User: The target is Lgg-1, with this sequence: MKWVYKEENNFEKRKAEGDKIRRKYPDRIPVIVEKAPKSRLRDLDKKKYLVPSDLTVGQFYFLIRKRIHLRPEDALFFFVNNVIPQTMTTMGQLYQDHHEEDLFLYIAYSDESVYGA

The starting design is a 73-residue minibinder: SEEEAERIYKRKLKRIEEELSEASNEYIEVLRKLAGGKGNPKLSKKDKKKLAKADRPIVKAERKLKKLKREHQ

Structure prediction before any mutation:
Amino acid sequence: MKWVYKEENNFEKRKAEGDKIRRKYPDRIPVIVEKAPKSRLRDLDKKKYLVPSDLTVGQFYFLIRKRIHLRPEDALFFFVNNVIPQTMTTMGQLYQDHHEEDLFLYIAYSDESVYGA
Amino acid sequence: SEEEAERIYKRKLKRIEEELSEASNEYIEVLRKLAGGKGNPKLSKKDKKKLAKADRPIVKAERKLKKLKREHQ
Repeated sequence: MKWVYKEENNFEKRKAEGDKIRRKYPDRIPVIVEKAPKSRLRDLDKKKYLVPSDLTVGQFYFLIRKRIHLRPEDALFFFVNNVIPQTMTTMGQLYQDHHEEDLFLYIAYSDESVYGA
Repeated sequence: SEEEAERIYKRKLKRIEEELSEASNEYIEVLRKLAGGKGNPKLSKKDKKKLAKADRPIVKAERKLKKLKREHQ
């Protein structure tokens, strides 16, 4: 996936920002959320989120569905390293397992259950 | 000048993004407390009203952002 955040910010800038966030807010998770390339969903106006470590994936779904104006019947799937996370997983657990070297957690969203489709 | 216009745009953009971030943080805290950390939160009518109230500042910031981006382009 081509992340707009990475295209607009080089690694040194992202790593410095991630370091600052983790030192200043150790109980918060810095997350980058972007639309999967071929998804027909709306783009988010805000891509960078600082969320509580104990926030679940299911709670985060609720936020994102609201922000992209999804109806209850519309499909939404998250992908972390091309895998759909379980709704009970916390953002802290996802971060521990999947953060990148710049100290951000990257989440793609799509209307389809197959990443990149 | 183009340089001055770009500087003004970046300053306004940063202020709106901070407003959106603060509003988003408040919404997330309301959601977190209502759901108690469960994967699929069940929300009462009262809880949905609390979230709708917390959503208003986000909508306001999103409108400002959309307007600013439209005017810059």

How does it sit on the target?

Model: All structures and binding effects here are inferred by computation, not measured. The binder uses two helices and their connecting loop. On helix 1, Tyr27, Ile28 and Leu31 cover a hydrophobic patch formed by the target's Pro52, Leu55, Phe62 and Leu63, while Glu29 and Arg32 form salt bridges with the target's Arg28 and Asp54. The binder's Leu43 and Leu51 also meet Phe62, and on helix 2, Asp55 and Glu62 pair with the target's Arg67.

User: What does G39S+K66R do?

Model: This mutant is predicted to bind better and becomes the parent. In the loop, Gly39 only grazes the target, whereas Ser39 rests against its Thr87 and Met88. On helix 2, Lys66 has no steady partner, but Arg66 pairs with the target's Asp45. The binder's Asp55 also gains a salt bridge to target Lys66, and the backbone hydrogen bond from binder Lys38 moves from target Thr56 to Gln59. Neither change can be credited alone.

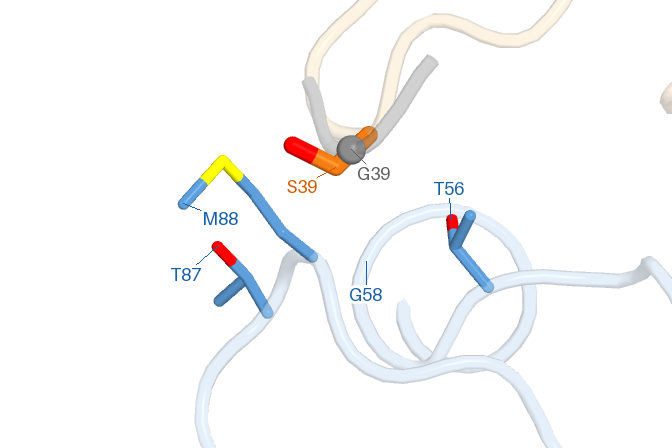
G39S near target Thr56, Gly58, Thr87 and Met88, with the old side chain gray, the new one orange and target residues blue. Each close-up shows one of several predicted models, with close polar atoms joined by dashes; some don't hold up in repeat predictions, and the text doesn't count them.

User: What about D55P, in helix 2?

Model: Predicted affinity falls sharply. Asp55 bridges the target's Lys66 and Arg67, and with proline the binder has no reliable placement. Proline removes the charge and may also distort the helix.

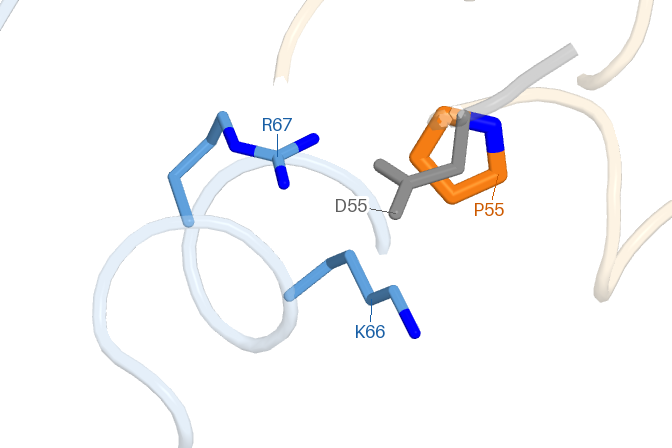
D55P laid onto the parent's pose, with target Lys66 and Arg67.

User: And S21W, in helix 1?

Model: It is predicted to weaken binding greatly. Ser21 hydrogen-bonds to the target's Lys46, while the mutant cannot be positioned with confidence. Tryptophan lacks the hydroxyl and may be too large for this spot.

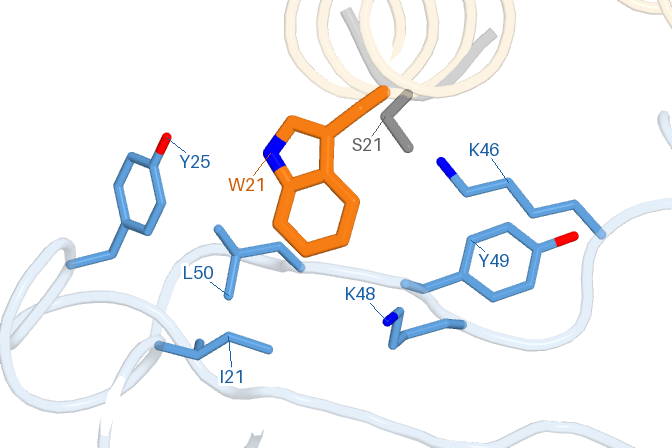
S21W among target Ile21, Tyr25, Lys46, Lys48, Tyr49 and Leu50.

User: How does R32Y+D55W fare, with an aromatic on each helix?

Model: It is far less likely to bind, by the model. The parent's Arg32 pairs with target Asp54, and its Asp55 with target Lys66 and Arg67. Neutral rings cannot replace those salt bridges, which may be why no clear binding mode emerges, though each change's share is unknown.

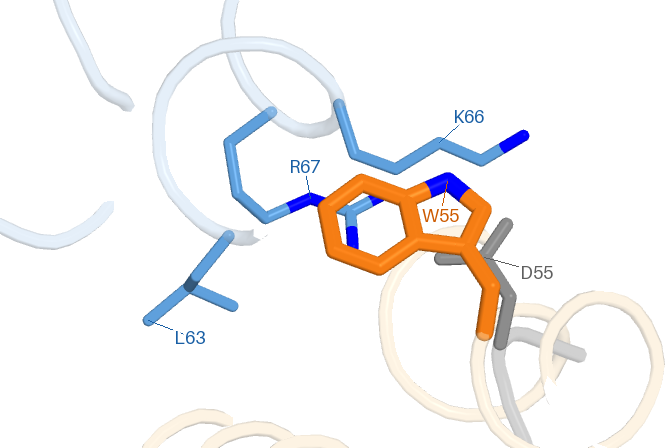
D55W overlaid on the parent's pose, beside target Leu63, Lys66 and Arg67.

User: What happens with N25W, in helix 1?

Model: The modelled interface deteriorates badly. Asn25 just brushes the target's Leu50, whereas tryptophan lies across its Arg28, Leu50, Val51 and Pro52. However, the binder's Glu29 loses its salt bridge to Arg28, and the added contact apparently fails to repay that loss.

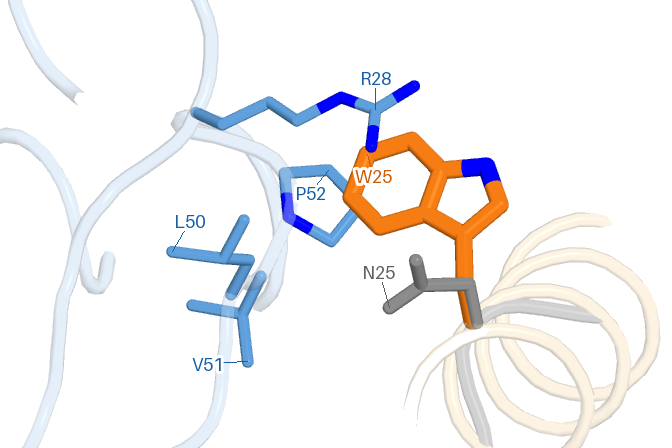
N25W with target Arg28, Leu50, Val51 and Pro52.

User: And V59W+R66H, both in helix 2?

Model: The pair is predicted to bind much worse. In the parent, Val59 scarcely reaches target Arg67 and Arg66 pairs with target Asp45; the mutant's placement is uncertain. The mostly neutral histidine, the bulky tryptophan or both could be responsible.

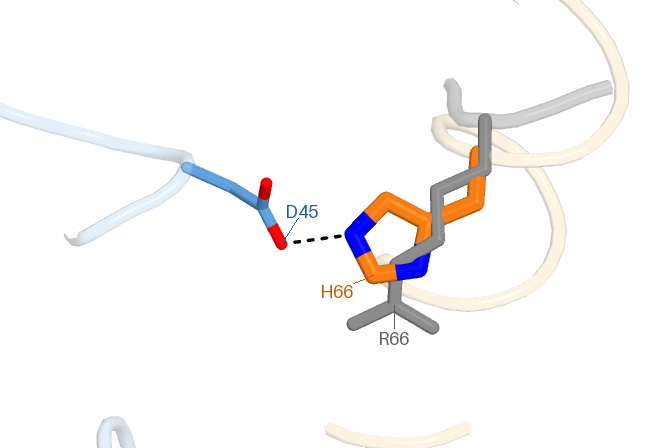
R66H beside target Asp45.

User: What does S24N do in helix 1?

Model: Predicted affinity drops steeply. Both serine and asparagine sit against the target's Lys46, so the contacts do not explain the result.

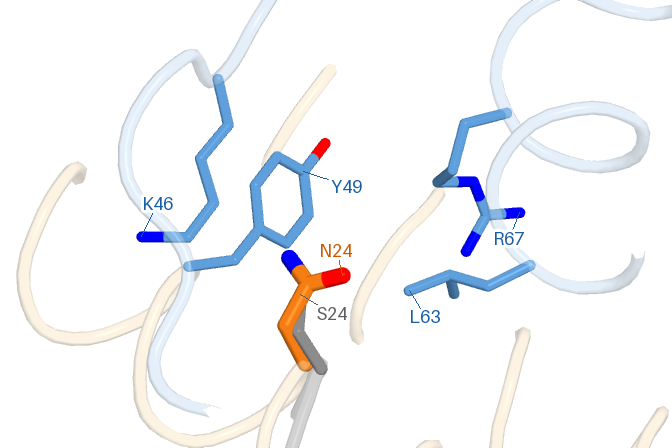
S24N with target Lys46, Tyr49, Leu63 and Arg67.

User: How about A35T, further along that helix?

Model: This change is predicted to weaken binding severely. Ala35 nestles against the target's Gln59, and threonine makes a hydrogen bond to it instead. Its branched side chain may fit poorly or suit the helix less well, outweighing the new bond.

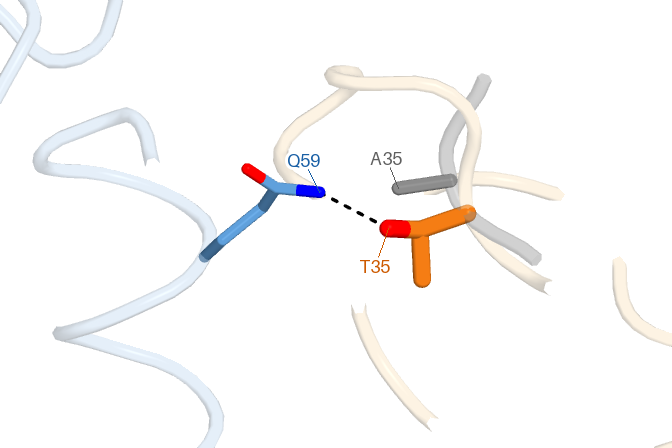
A35T next to target Gln59.

User: What follows from E29L, also in helix 1?

Model: The model makes binding much less likely. Glu29 pairs with the target's Arg28, which leucine cannot do, and no dependable complex is found. Like N25W, this suggests that the salt bridge matters.

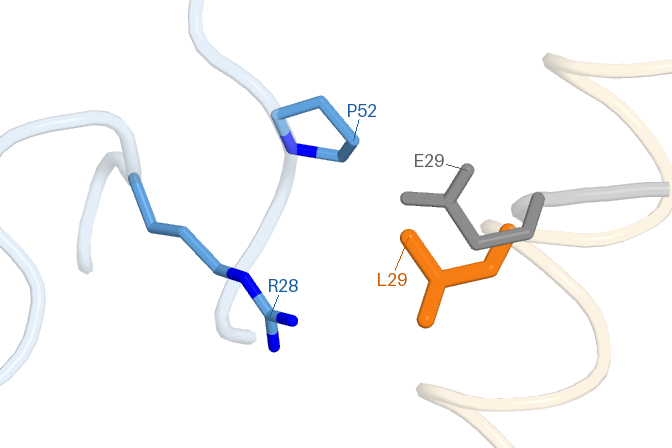
E29L with target Arg28 and Pro52.

User: And R66V?

Model: It is predicted to bind far worse. Valine cannot keep arginine's salt bridge to target Asp45, and the binder's position becomes unclear. Together with the histidine mutant, this hints that a long, positive side chain suits the site.

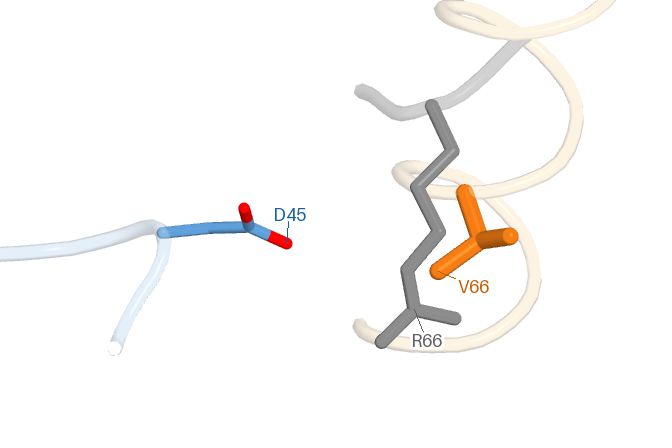
R66V near target Asp45.

User: What about Y27R, in helix 1?

Model: Predicted affinity falls a long way. Tyr27 lies against the target's Leu63, while the arginine mutant has no trustworthy fit. A charged group is probably a poor substitute for a ring on this hydrophobic surface.

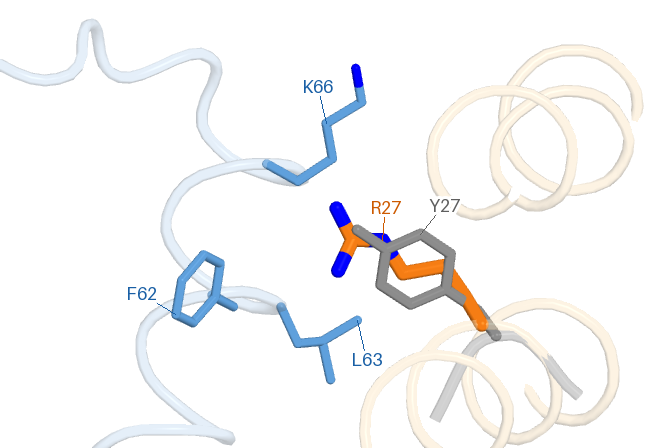
Y27R laid onto the parent's pose, with target Phe62, Leu63 and Lys66.

User: How does E29D+A35Q compare?

Model: The modelled interface deteriorates greatly. The parent's Glu29 and Ala35 meet target Arg28 and Gln59, but the mutant's contacts are unresolved. Aspartate keeps the charge yet may be too short, and glutamine may crowd the space alanine fills. The two effects cannot be separated.

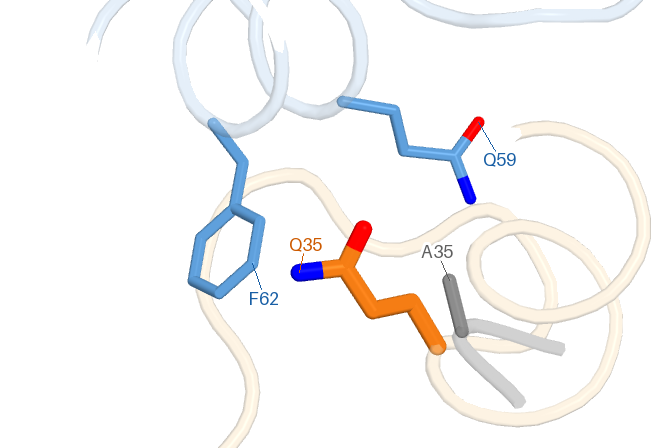
A35Q with target Gln59 and Phe62.

User: What does N25F give?

Model: Much weaker predicted binding. Where asparagine skims target Leu50, phenylalanine leans on target Arg28 and Pro52. Contacts shift around the binder's Leu31, Arg32 and loop, and its Glu29 again loses Arg28. Both aromatics at position 25 break that salt bridge, making it a plausible shared cause.

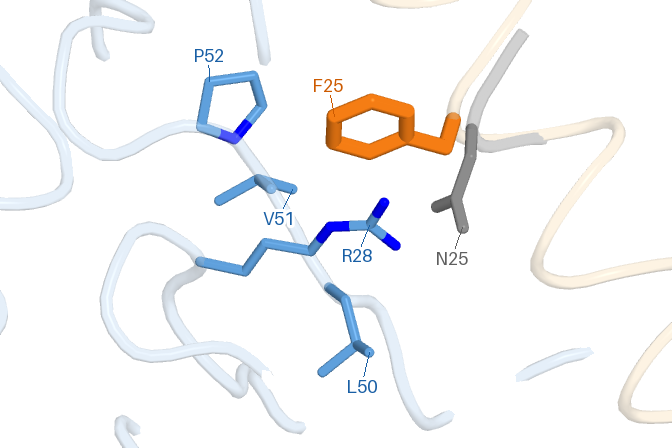
N25F among target Arg28, Leu50, Val51 and Pro52.

User: And I58V, in helix 2?

Model: Predicted affinity rises, and this mutant becomes the parent. Valine is one carbon smaller and rests against the target's Arg67 just as isoleucine does, so the contacts offer no clear reason.

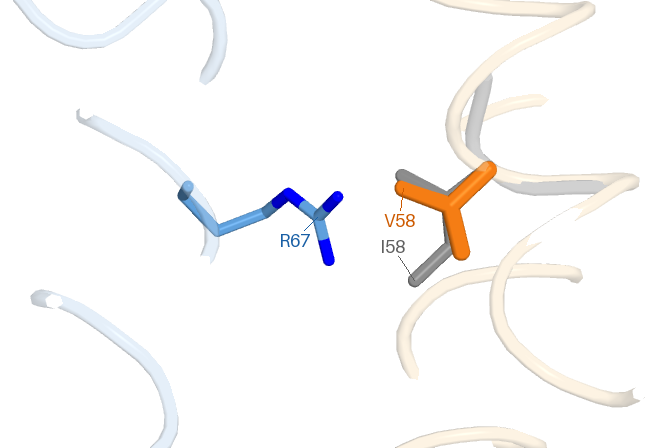
I58V beside target Arg67.

User: How does E62P fare, one turn further along helix 2?

Model: This mutant is predicted to bind far worse. Glu62 forms a salt bridge with the target's Arg67, although it also lies near the negatively charged target Asp45. With proline, the model cannot settle where the binder sits. The lost salt bridge, a kink in the helix or both may be the cause.

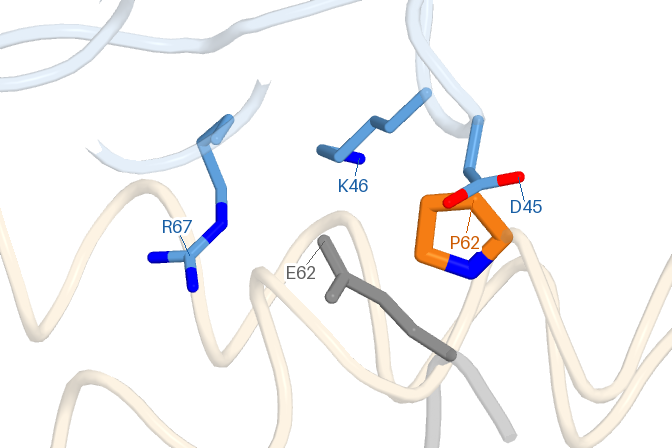
E62P laid onto the parent's pose, with target Asp45, Lys46 and Arg67.

User: What about L43F, in the loop?

Model: It is predicted to strengthen binding and is kept. Both side chains meet the target's Phe62, but phenylalanine may benefit from ring-to-ring contact. The binder's Leu65 also gains a contact with target Asp45.

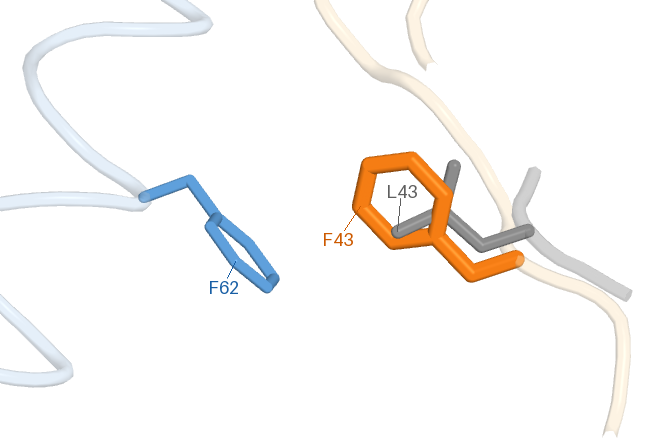
L43F beside target Phe62.

User: Which design is best overall?

Model: G39S+L43F+I58V+K66R, which is predicted to bind far better than the start and has a confidently modelled interface. Its sequence is: SEEEAERIYKRKLKRIEEELSEASNEYIEVLRKLAGGKSNPKFSKKDKKKLAKADRPVVKAERKLRKLKREHQ

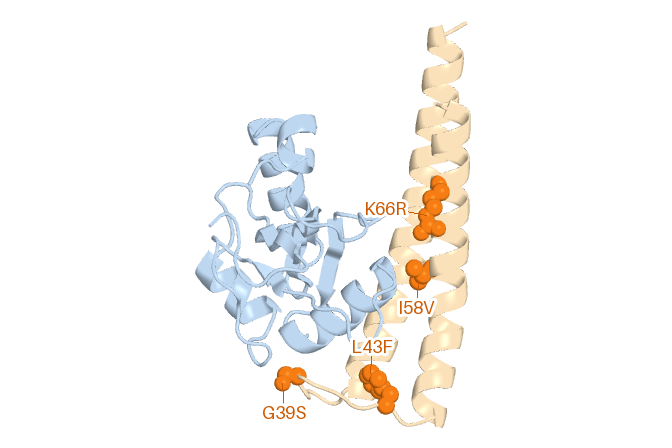
The whole final complex, with the target pale blue, the binder pale orange and side chains that differ from the start as orange spheres.

User: What does this target want from a binder?

Model: The predictions favor a hydrophobic center bordered by salt bridges. The binder's Tyr27, Ile28, Leu31 and Leu51 cover the patch around target Phe62 and Leu63, with phenylalanine preferred to leucine at binder position 43 and valine to isoleucine at 58.

Around that center, they favor the binder's Glu29 for target Arg28, Asp55 for target Lys66 and Arg67, Glu62 for target Arg67, and Arg66 for target Asp45. The binder's Arg32 and Ser39 also appear suitable, though each is only varied alongside another change.

They favor keeping the binder's Ser21, Ser24 and Ala35 small, and avoiding aromatics at 25, arginine at 27 and proline within helix 2. Added contact that costs a salt bridge is predicted to be a poor trade.